The target is a winged helix-turn-helix DNA-binding protein from Desulfoluna.

Target sequence: MAMGLKGNIASSVYRRSVRDDLGEVSLDSRMLTLLMQLNGEKNTAELAGELGLTLSDIRDVLIRLDHLGLIEEVVSSVPTLSGDFYPFLADQLSKAMGPMAEILLEDLLQEMALERESIPLTRAAELVDALAREIPRDEKRAEFQQVLLSKLKNF

Starting minibinder sequence: GKEEIDERKRVSFKEILKTLAENFKEEAGKKIKKLQSQVDKLSVEETGYLIMKLLIKLAFKFDKMYQETKDKKEKKEAERKIAIIEALGNILNQ

Computed backbone of the complex, before any changes:
Amino acid sequence: MAMGLKGNIASSVYRRSVRDDLGEVSLDSRMLTLLMQLNGEKNTAELAGELGLTLSDIRDVLIRLDHLGLIEEVVSSVPTLSGDFYPFLADQLSKAMGPMAEILLEDLLQEMALERESIPLTRAAELVDALAREIPRDEKRAEFQQVLLSKLKNF
Amino acid sequence: GKEEIDERKRVSFKEILKTLAENFKEEAGKKIKKLQSQVDKLSVEETGYLIMKLLIKLAFKFDKMYQETKDKKEKKEAERKIAIIEALGNILNQ
């Protein structure tokens, strides 16, 4: 099933996995090279860079391998927030504290080892709380926290 | 030239196959011996392909063993075997 391969795959992680025996499937050299690297440790963007492939190229190979039943996605049990969370967070933080907001946000994401496009839901409240501590005005801080809590309920 | 490059590749293939024979005799010993006998007879392109295909088959086998075993010693042994396979695959891709 190729459903996970139709969207943004750059941050997705795949690994070798065969449901039946590998058997007598015919694999070309590019498929074999990719399979050797699919150990569940690197995301698709990293692999594409190392192999000198575009994301479109590596997607095509992954689709063929998936069709043959030779790979699976390594899926975290913890859901991550959708792509509109970070722009919303950045906008609300800017309203609460002004132009230094984006610098603070980038610094804090780095300190917490979080990626803007895949913030785990379980870490989102921690992130919001840490950011709120940097908002000097109590009224703005409370408003920021309230708005973000409301947004998180919709995930 | 090409003949010198092919000779270097054949030396590398022989070294890879020796390491495979030392570490995967039970899993693929007959196939390894067959490839060893053919390394000077086949083109370097076909030899490289057949070795990589064998490495992939072994990787699937030990990936499955790693995922399915509950014994810490067996899990660590599978991990070690996978590391060897991946190192040999990297050498082959040079």
């Amino acid at each position: 099933m190729a459903m996970g391969l139709k969207g943004n795959i750059a941050s997705s992680v795949y690994r070798r996995s065969v449901r039946d025996d590998l058997g007598e499937v015919s694999l070309d050299s590019r498929m074999l090279t990719l399979l050797m690297q699919l150990n569940g440790e690197k995301n698709t963007a990293e692999l594409a860079g190392e192999l000198g492939l575009t994301l479109s190229d590596i997607r095509d190979v992954l689709i063929r391998l998936d069709h043959l039943g030779l790979i699976e996605e390594v899926v975290s049990s913890v859901p991550t927030l959708s792509g509109d969370f970070y722009p919303f967070l950045a906008d609300q933080l800017s309203k609460a504290m002004g132009p230094m907001a984006e610098i603070l946000l980038e610094d804090l994401l780095q300190e917490m080892a979080l990626e803007r496009e895949s913030i785990p839901l379980t870490r989102a409240a921690e992130l919001v709380d840490a950011l709120a501590r940097e908002i000097p005005r109590d009224e703005k801080r409370a408003e920021f926290q309230q708005v973000l809590l409301s947004k998180l309920k919709n995930f | 030239g090409k003949e010198e490059i092919d000779e270097r590749k054949r030396v590398s293939f022989k070294e890879i196959l020796k390491t495979l024979a030392e570490n995967f005799k039970e899993e693929a010993g007959k196939k390894i011996k067959k490839l060893q006998s053919q390394v000077d007879k086949l083109s370097v392109e076909e030899t490289g392909y057949l070795i990589m295909k064998l490495l992939i088959k072994l990787a699937f086998k030990f990936d499955k063993m790693y995922q399915e075993t509950k014994d810490k010693k067996e899990k660590k042994e599978a991990e070690r075997k996978i590391a060897i396979i991946e190192a040999l695959g990297n050498i082959l891709n040079q």

All structures and binding effects described here are computed predictions, not measurements.

## Round 1: F60L/D63H

The substitutions F60L/D63H alter helix 3 of the binder, where F60 lies against target R16, S17, V18, L22, L35 and L70, and D63 forms a salt bridge with target R16. Predicted binding is greatly reduced, and the starting sequence remains the working design.

The variant cannot be placed reliably on the target, so its contacts are unknown. Leucine probably fills less space than the aromatic ring, and histidine lacks the negative charge that complements arginine. Either change could account for the loss.

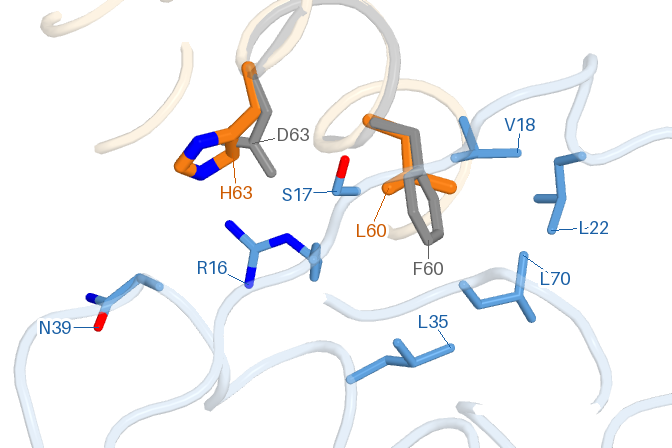
F60L/D63H overlaid on the earlier pose near target R16, L22, L35 and L70, with old side chains gray, new ones orange and target residues blue. The close-ups each come from a single predicted structure, whose polar contacts are dashed; some don't hold up in repeat predictions, and the text doesn't count them.

## Round 2: A59R

A59R replaces a small helix 3 residue that touches target R16. The change is predicted to weaken binding and is not kept.

No dependable binding geometry emerges. A long, positive side chain may crowd this spot and repel the target's arginine.

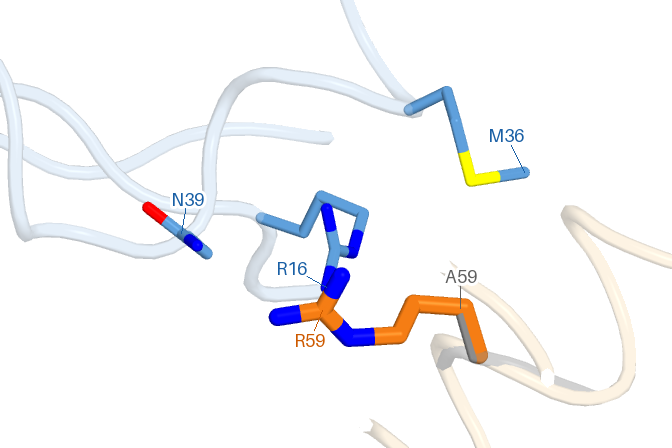
A59R laid onto the earlier pose, beside target R16, M36 and N39.

## Round 3: L55Y

Binder L55, on helix 3, rests against target M36. With L55Y, the modelled interaction gets much weaker, so leucine stays.

The new contacts are uncertain, but a rigid ring with a polar hydroxyl plausibly fits less well than leucine beside the methionine.

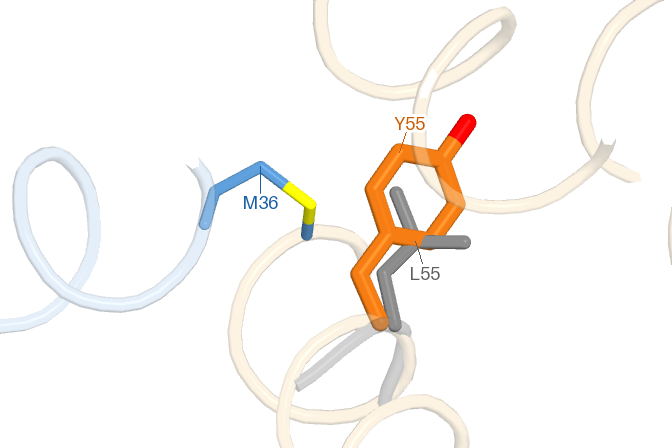
L55Y superimposed on the earlier pose, next to target M36.

## Round 4: F60Y/I85W

F60Y/I85W adds a hydroxyl to the binder ring that meets target L22, L35 and L70, and enlarges a helix 4 residue touching target M36. The pair is predicted to destabilize the complex severely and is dropped.

The model gives no trustworthy arrangement of the two proteins. Burying a hydroxyl among leucines could be costly, as could forcing in a tryptophan, and this round cannot separate the two.

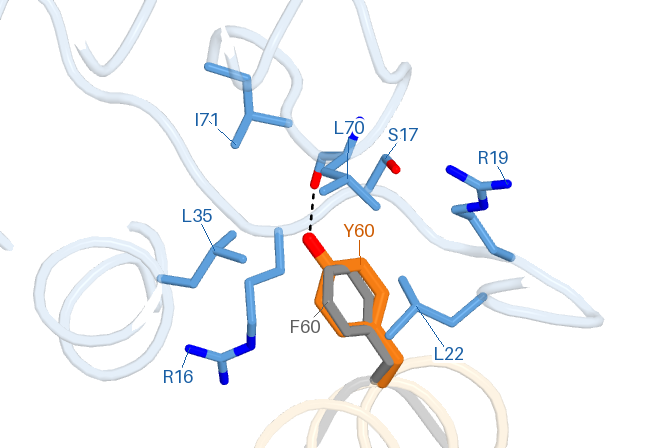
F60Y among target residues including R16, L22, L35 and L70.

## Round 5: A59Y/F60W

A59Y/F60W enlarges adjacent binder residues that both touch target R16, with F60 also reaching the target's leucine cluster. The variant is expected to be a far weaker binder, and the working design stays as it is.

Its position on the target is unresolved. The added bulk at either site may keep helix 3 from seating closely.

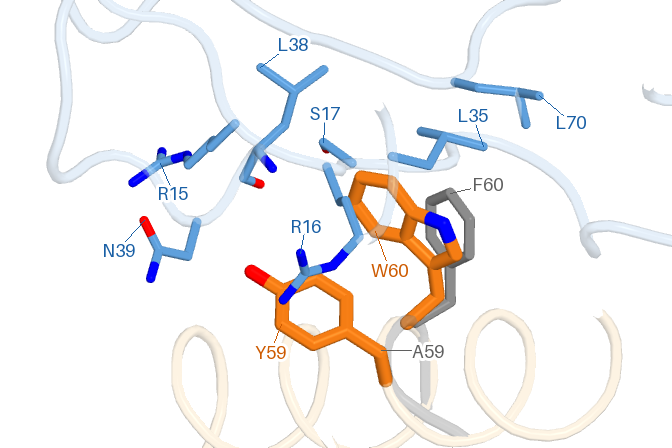
A59Y/F60W overlaid on the earlier pose, near target R16, L35, N39 and L70.

## Round 6: F60E

F60E alone puts a carboxylate in place of the binder ring between target R16 and the leucines. Predicted binding is sharply reduced, and phenylalanine is retained.

No contacts can be assigned with confidence. Although glutamate could in principle pair with the arginine, that seems a poor trade for lost hydrophobic packing and a charge facing nonpolar residues.

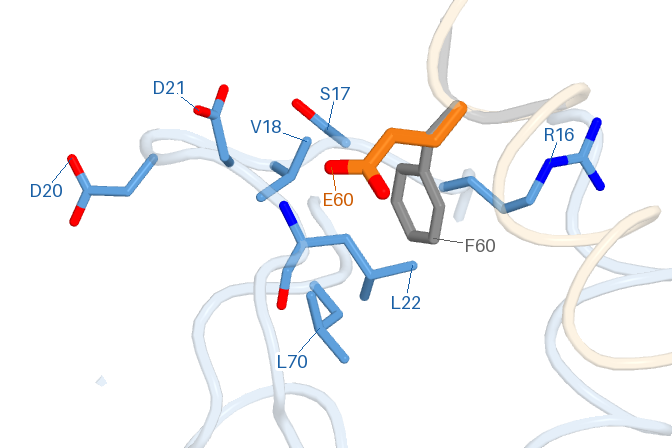
F60E laid onto the earlier pose, with target R16, V18, D20, L22 and L70.

## Round 7: A59E/F60Y

A59E/F60Y places an acid at the binder alanine touching target R16, and tyrosine at the ring facing the leucines. Together they are predicted to weaken binding greatly, so neither is carried forward.

The bound arrangement is again uncertain. Position 59 may lack room for a longer side chain of either charge, but tyrosine at 60 could also explain the result by itself.

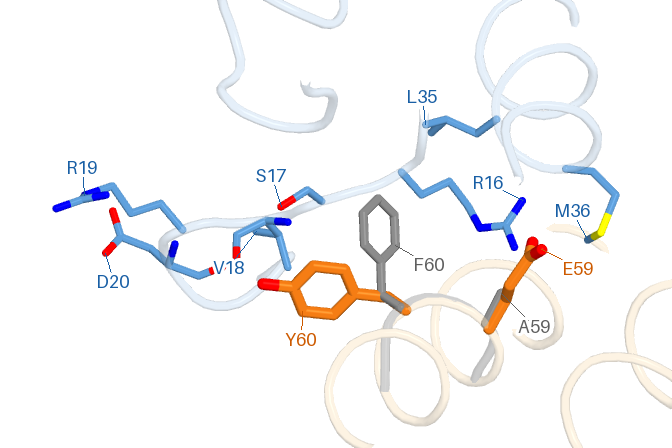
A59E/F60Y superimposed on the earlier pose, near target R16, V18, L35 and M36.

## Round 8: N93M

On binder helix 4, N93 only grazes target T33 and Q37. N93M is predicted to strengthen binding greatly, and this variant becomes the working design.

M93 packs against target T33 and M36, suggesting that its flexible, nonpolar chain extends the hydrophobic interface. Elsewhere, binder K64 gains contact with target V18 and a salt bridge to D20. Binder F60 trades target V18 for R19, and binder E86 loses its salt bridge to target R16. A single substitution can thus shift contacts well beyond its own site.

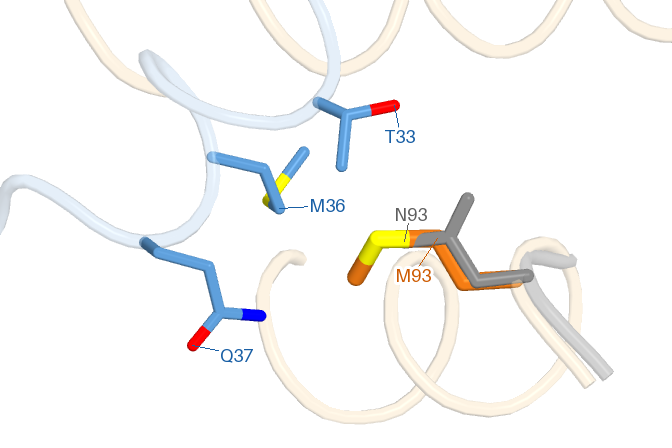
N93M beside target T33, M36 and Q37.

## Round 9: K64H/M93S

K64H/M93S changes the helix 3 lysine that touches target V18 and R19 and pairs with D20, along with the methionine lying on target T33 and M36. The modelled interaction gets weaker, and both changes are set aside.

H64 keeps only the contact with target V18, while S93 makes no lasting contact. Binder E86 regains its salt bridge to target R16, apparently without making up for the lost charge pair and packing.

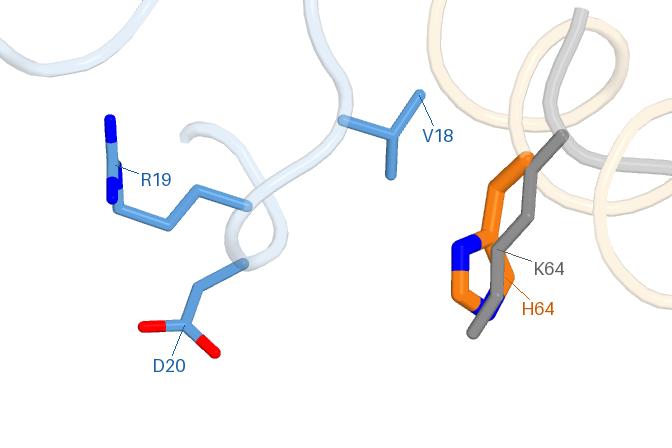
K64H with target V18, R19 and D20.

## Round 10: F60W/D63Q

Binder F60 now contacts target R16, R19, L22, L35 and L70, while binder D63 still pairs with that R16. F60W/D63Q is predicted to destabilize the complex markedly, leaving the working design unchanged.

There is no reliable pose to inspect. Tryptophan may be too large for the site, and neutral glutamine cannot preserve the salt bridge.

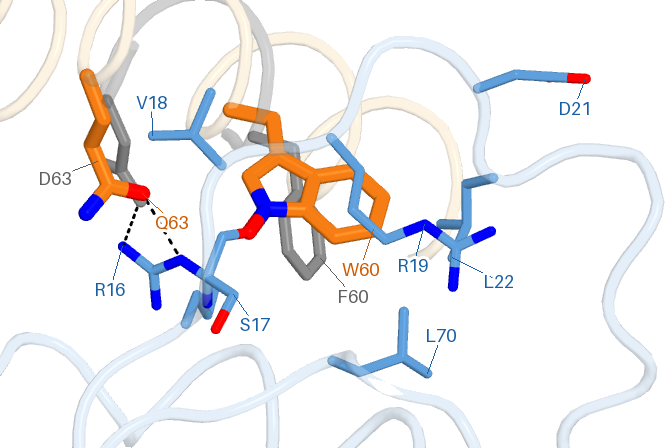
F60W/D63Q near target R16, R19, L22 and L70.

## Round 11: D63E

D63E lengthens the binder acid paired with target R16 by one methylene group. Predicted binding is essentially unchanged, and the working design keeps aspartate.

E63 forms the same salt bridge, which probably explains why it is tolerated. Contacts from binder I85 to target M36 and from binder M93 to target T33 disappear at little apparent net cost.

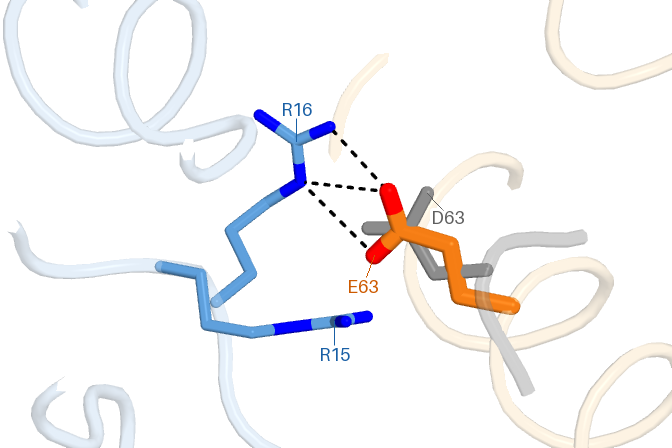
D63E alongside target R15 and R16.

## Round 12: E7A/K53M

E7A/K53M alters a helix 1 glutamate with no consistent target contact and a helix 3 lysine that just brushes target V25 and L32. Predicted binding is improved, and both substitutions join the working design.

M53 settles against target L22, L27 and L32, whereas A7 still has no steady partner. Exchanging a charge for a nonpolar chain beside leucines is the likelier explanation, although neither substitution is tested alone.

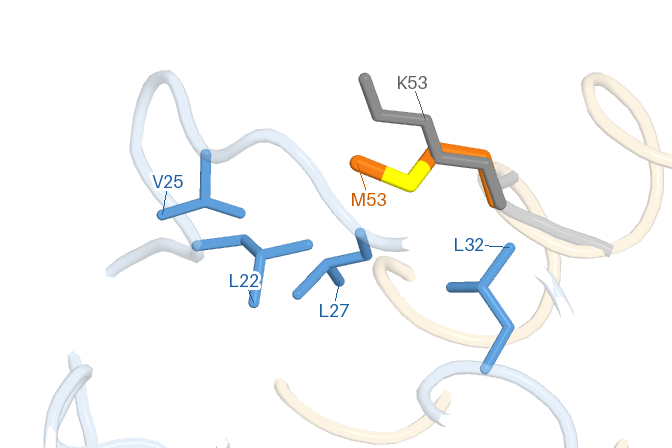
K53M with target L22, V25, L27 and L32.

## Round 13: T19V/D63E

T19V/D63E combines a change at binder T19, a helix 1 residue without regular target contact, with a longer acid at the salt bridge to target R16. This variant is expected to be a weaker binder and is not adopted.

Neither new residue holds a contact with the target. Losing the salt bridge may contribute, but glutamate maintains it in round 11, so length alone is not a sufficient explanation. T19V or the altered background may also matter.

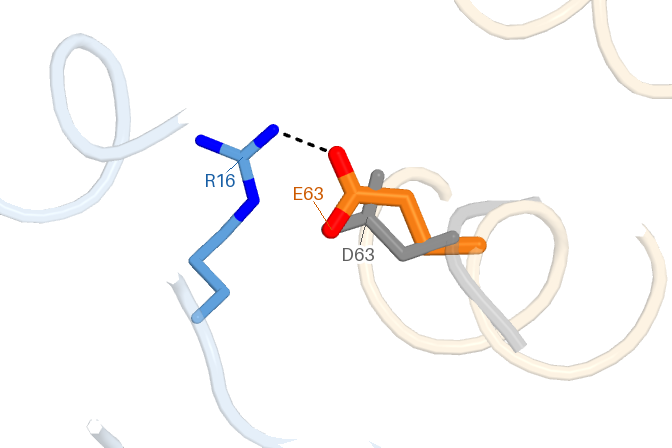
D63E and target R16.

## Round 14: I56V

I56V trims one carbon from a helix 3 residue nestled against target L22, L32, L35 and M36. The modelled interaction gets far weaker, so isoleucine remains.

V56 no longer reaches target L22, though it keeps the other partners. Binder K64 also loses target R19, and binder I85 and M93 both lose target M36. A close fit at position 56 may help position the surrounding interface.

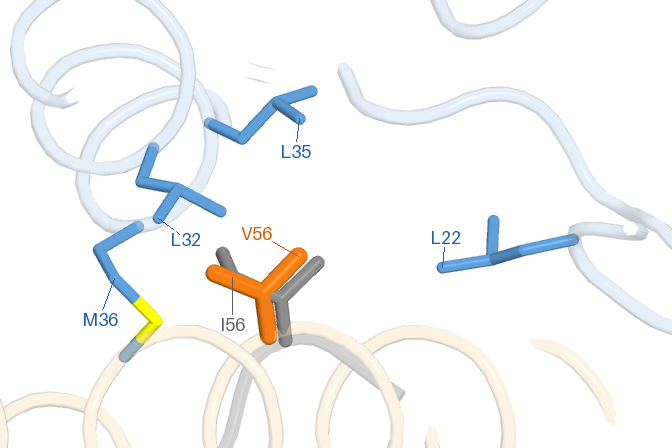
I56V among target L22, L32, L35 and M36.

## Round 15: Q67E

Q67E gives a negative charge to a helix 3 residue that leans on target V18. It is predicted to weaken binding greatly and is left out.

E67 keeps that contact and adds a salt bridge to target R15, while binder L55 loses target M36. These contacts do not readily explain so large a drop, but they show that a new salt bridge need not improve predicted binding.

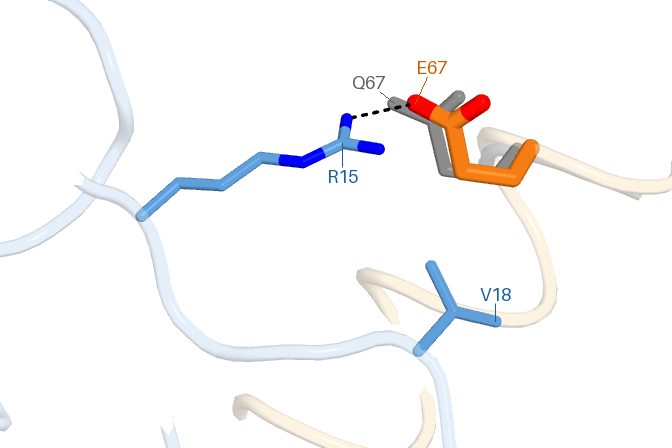
Q67E beside target R15 and V18.

## What the target favors

The best design overall carries E7A/K53M/N93M. Its interface is modelled with confidence, and it is expected to be a much stronger binder than the start.

Final sequence: GKEEIDARKRVSFKEILKTLAENFKEEAGKKIKKLQSQVDKLSVEETGYLIMMLLIKLAFKFDKMYQETKDKKEKKEAERKIAIIEALGNILMQ

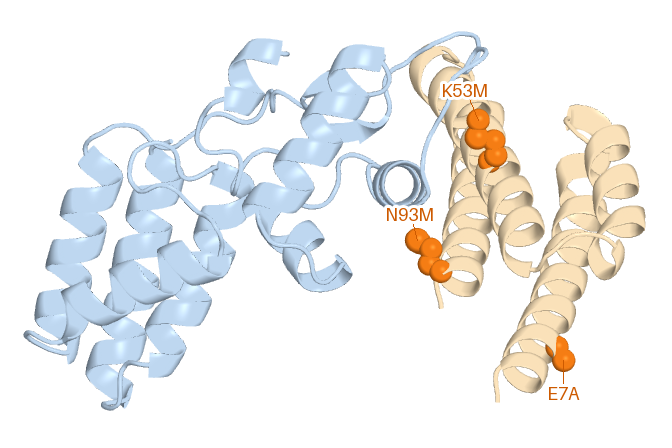
The final complex, with the target pale blue, the binder pale orange and the side chains of E7A/K53M/N93M as orange spheres.

The predictions favor closely fitted nonpolar side chains over target L22, L27, L32, L35, M36 and L70. On the binder, that means phenylalanine at 60, isoleucine at 56 and leucine at 55, supported by M52 and I85. Methionine is favored at 93, and probably at 53, where it turns a glancing contact into real packing.

Around this core, the predictions favor a small residue at binder position 59, an acid at 63 facing target R16, and neutral glutamine over glutamate at 67. Lysine at 64 appears to suit target D20. Binder Y49, E86 and N90 hydrogen-bond to the target's L27 backbone, N39 and Q37, respectively, although no round tests them.

The changes to avoid are shortening binder I56, charging position 60, or placing tyrosine at 55 or arginine at 59. Every variant that replaces F60 has far weaker predicted binding, though most also carry a second substitution. Overall, the predictions favor preserving the core and adding hydrophobic contact at its edges.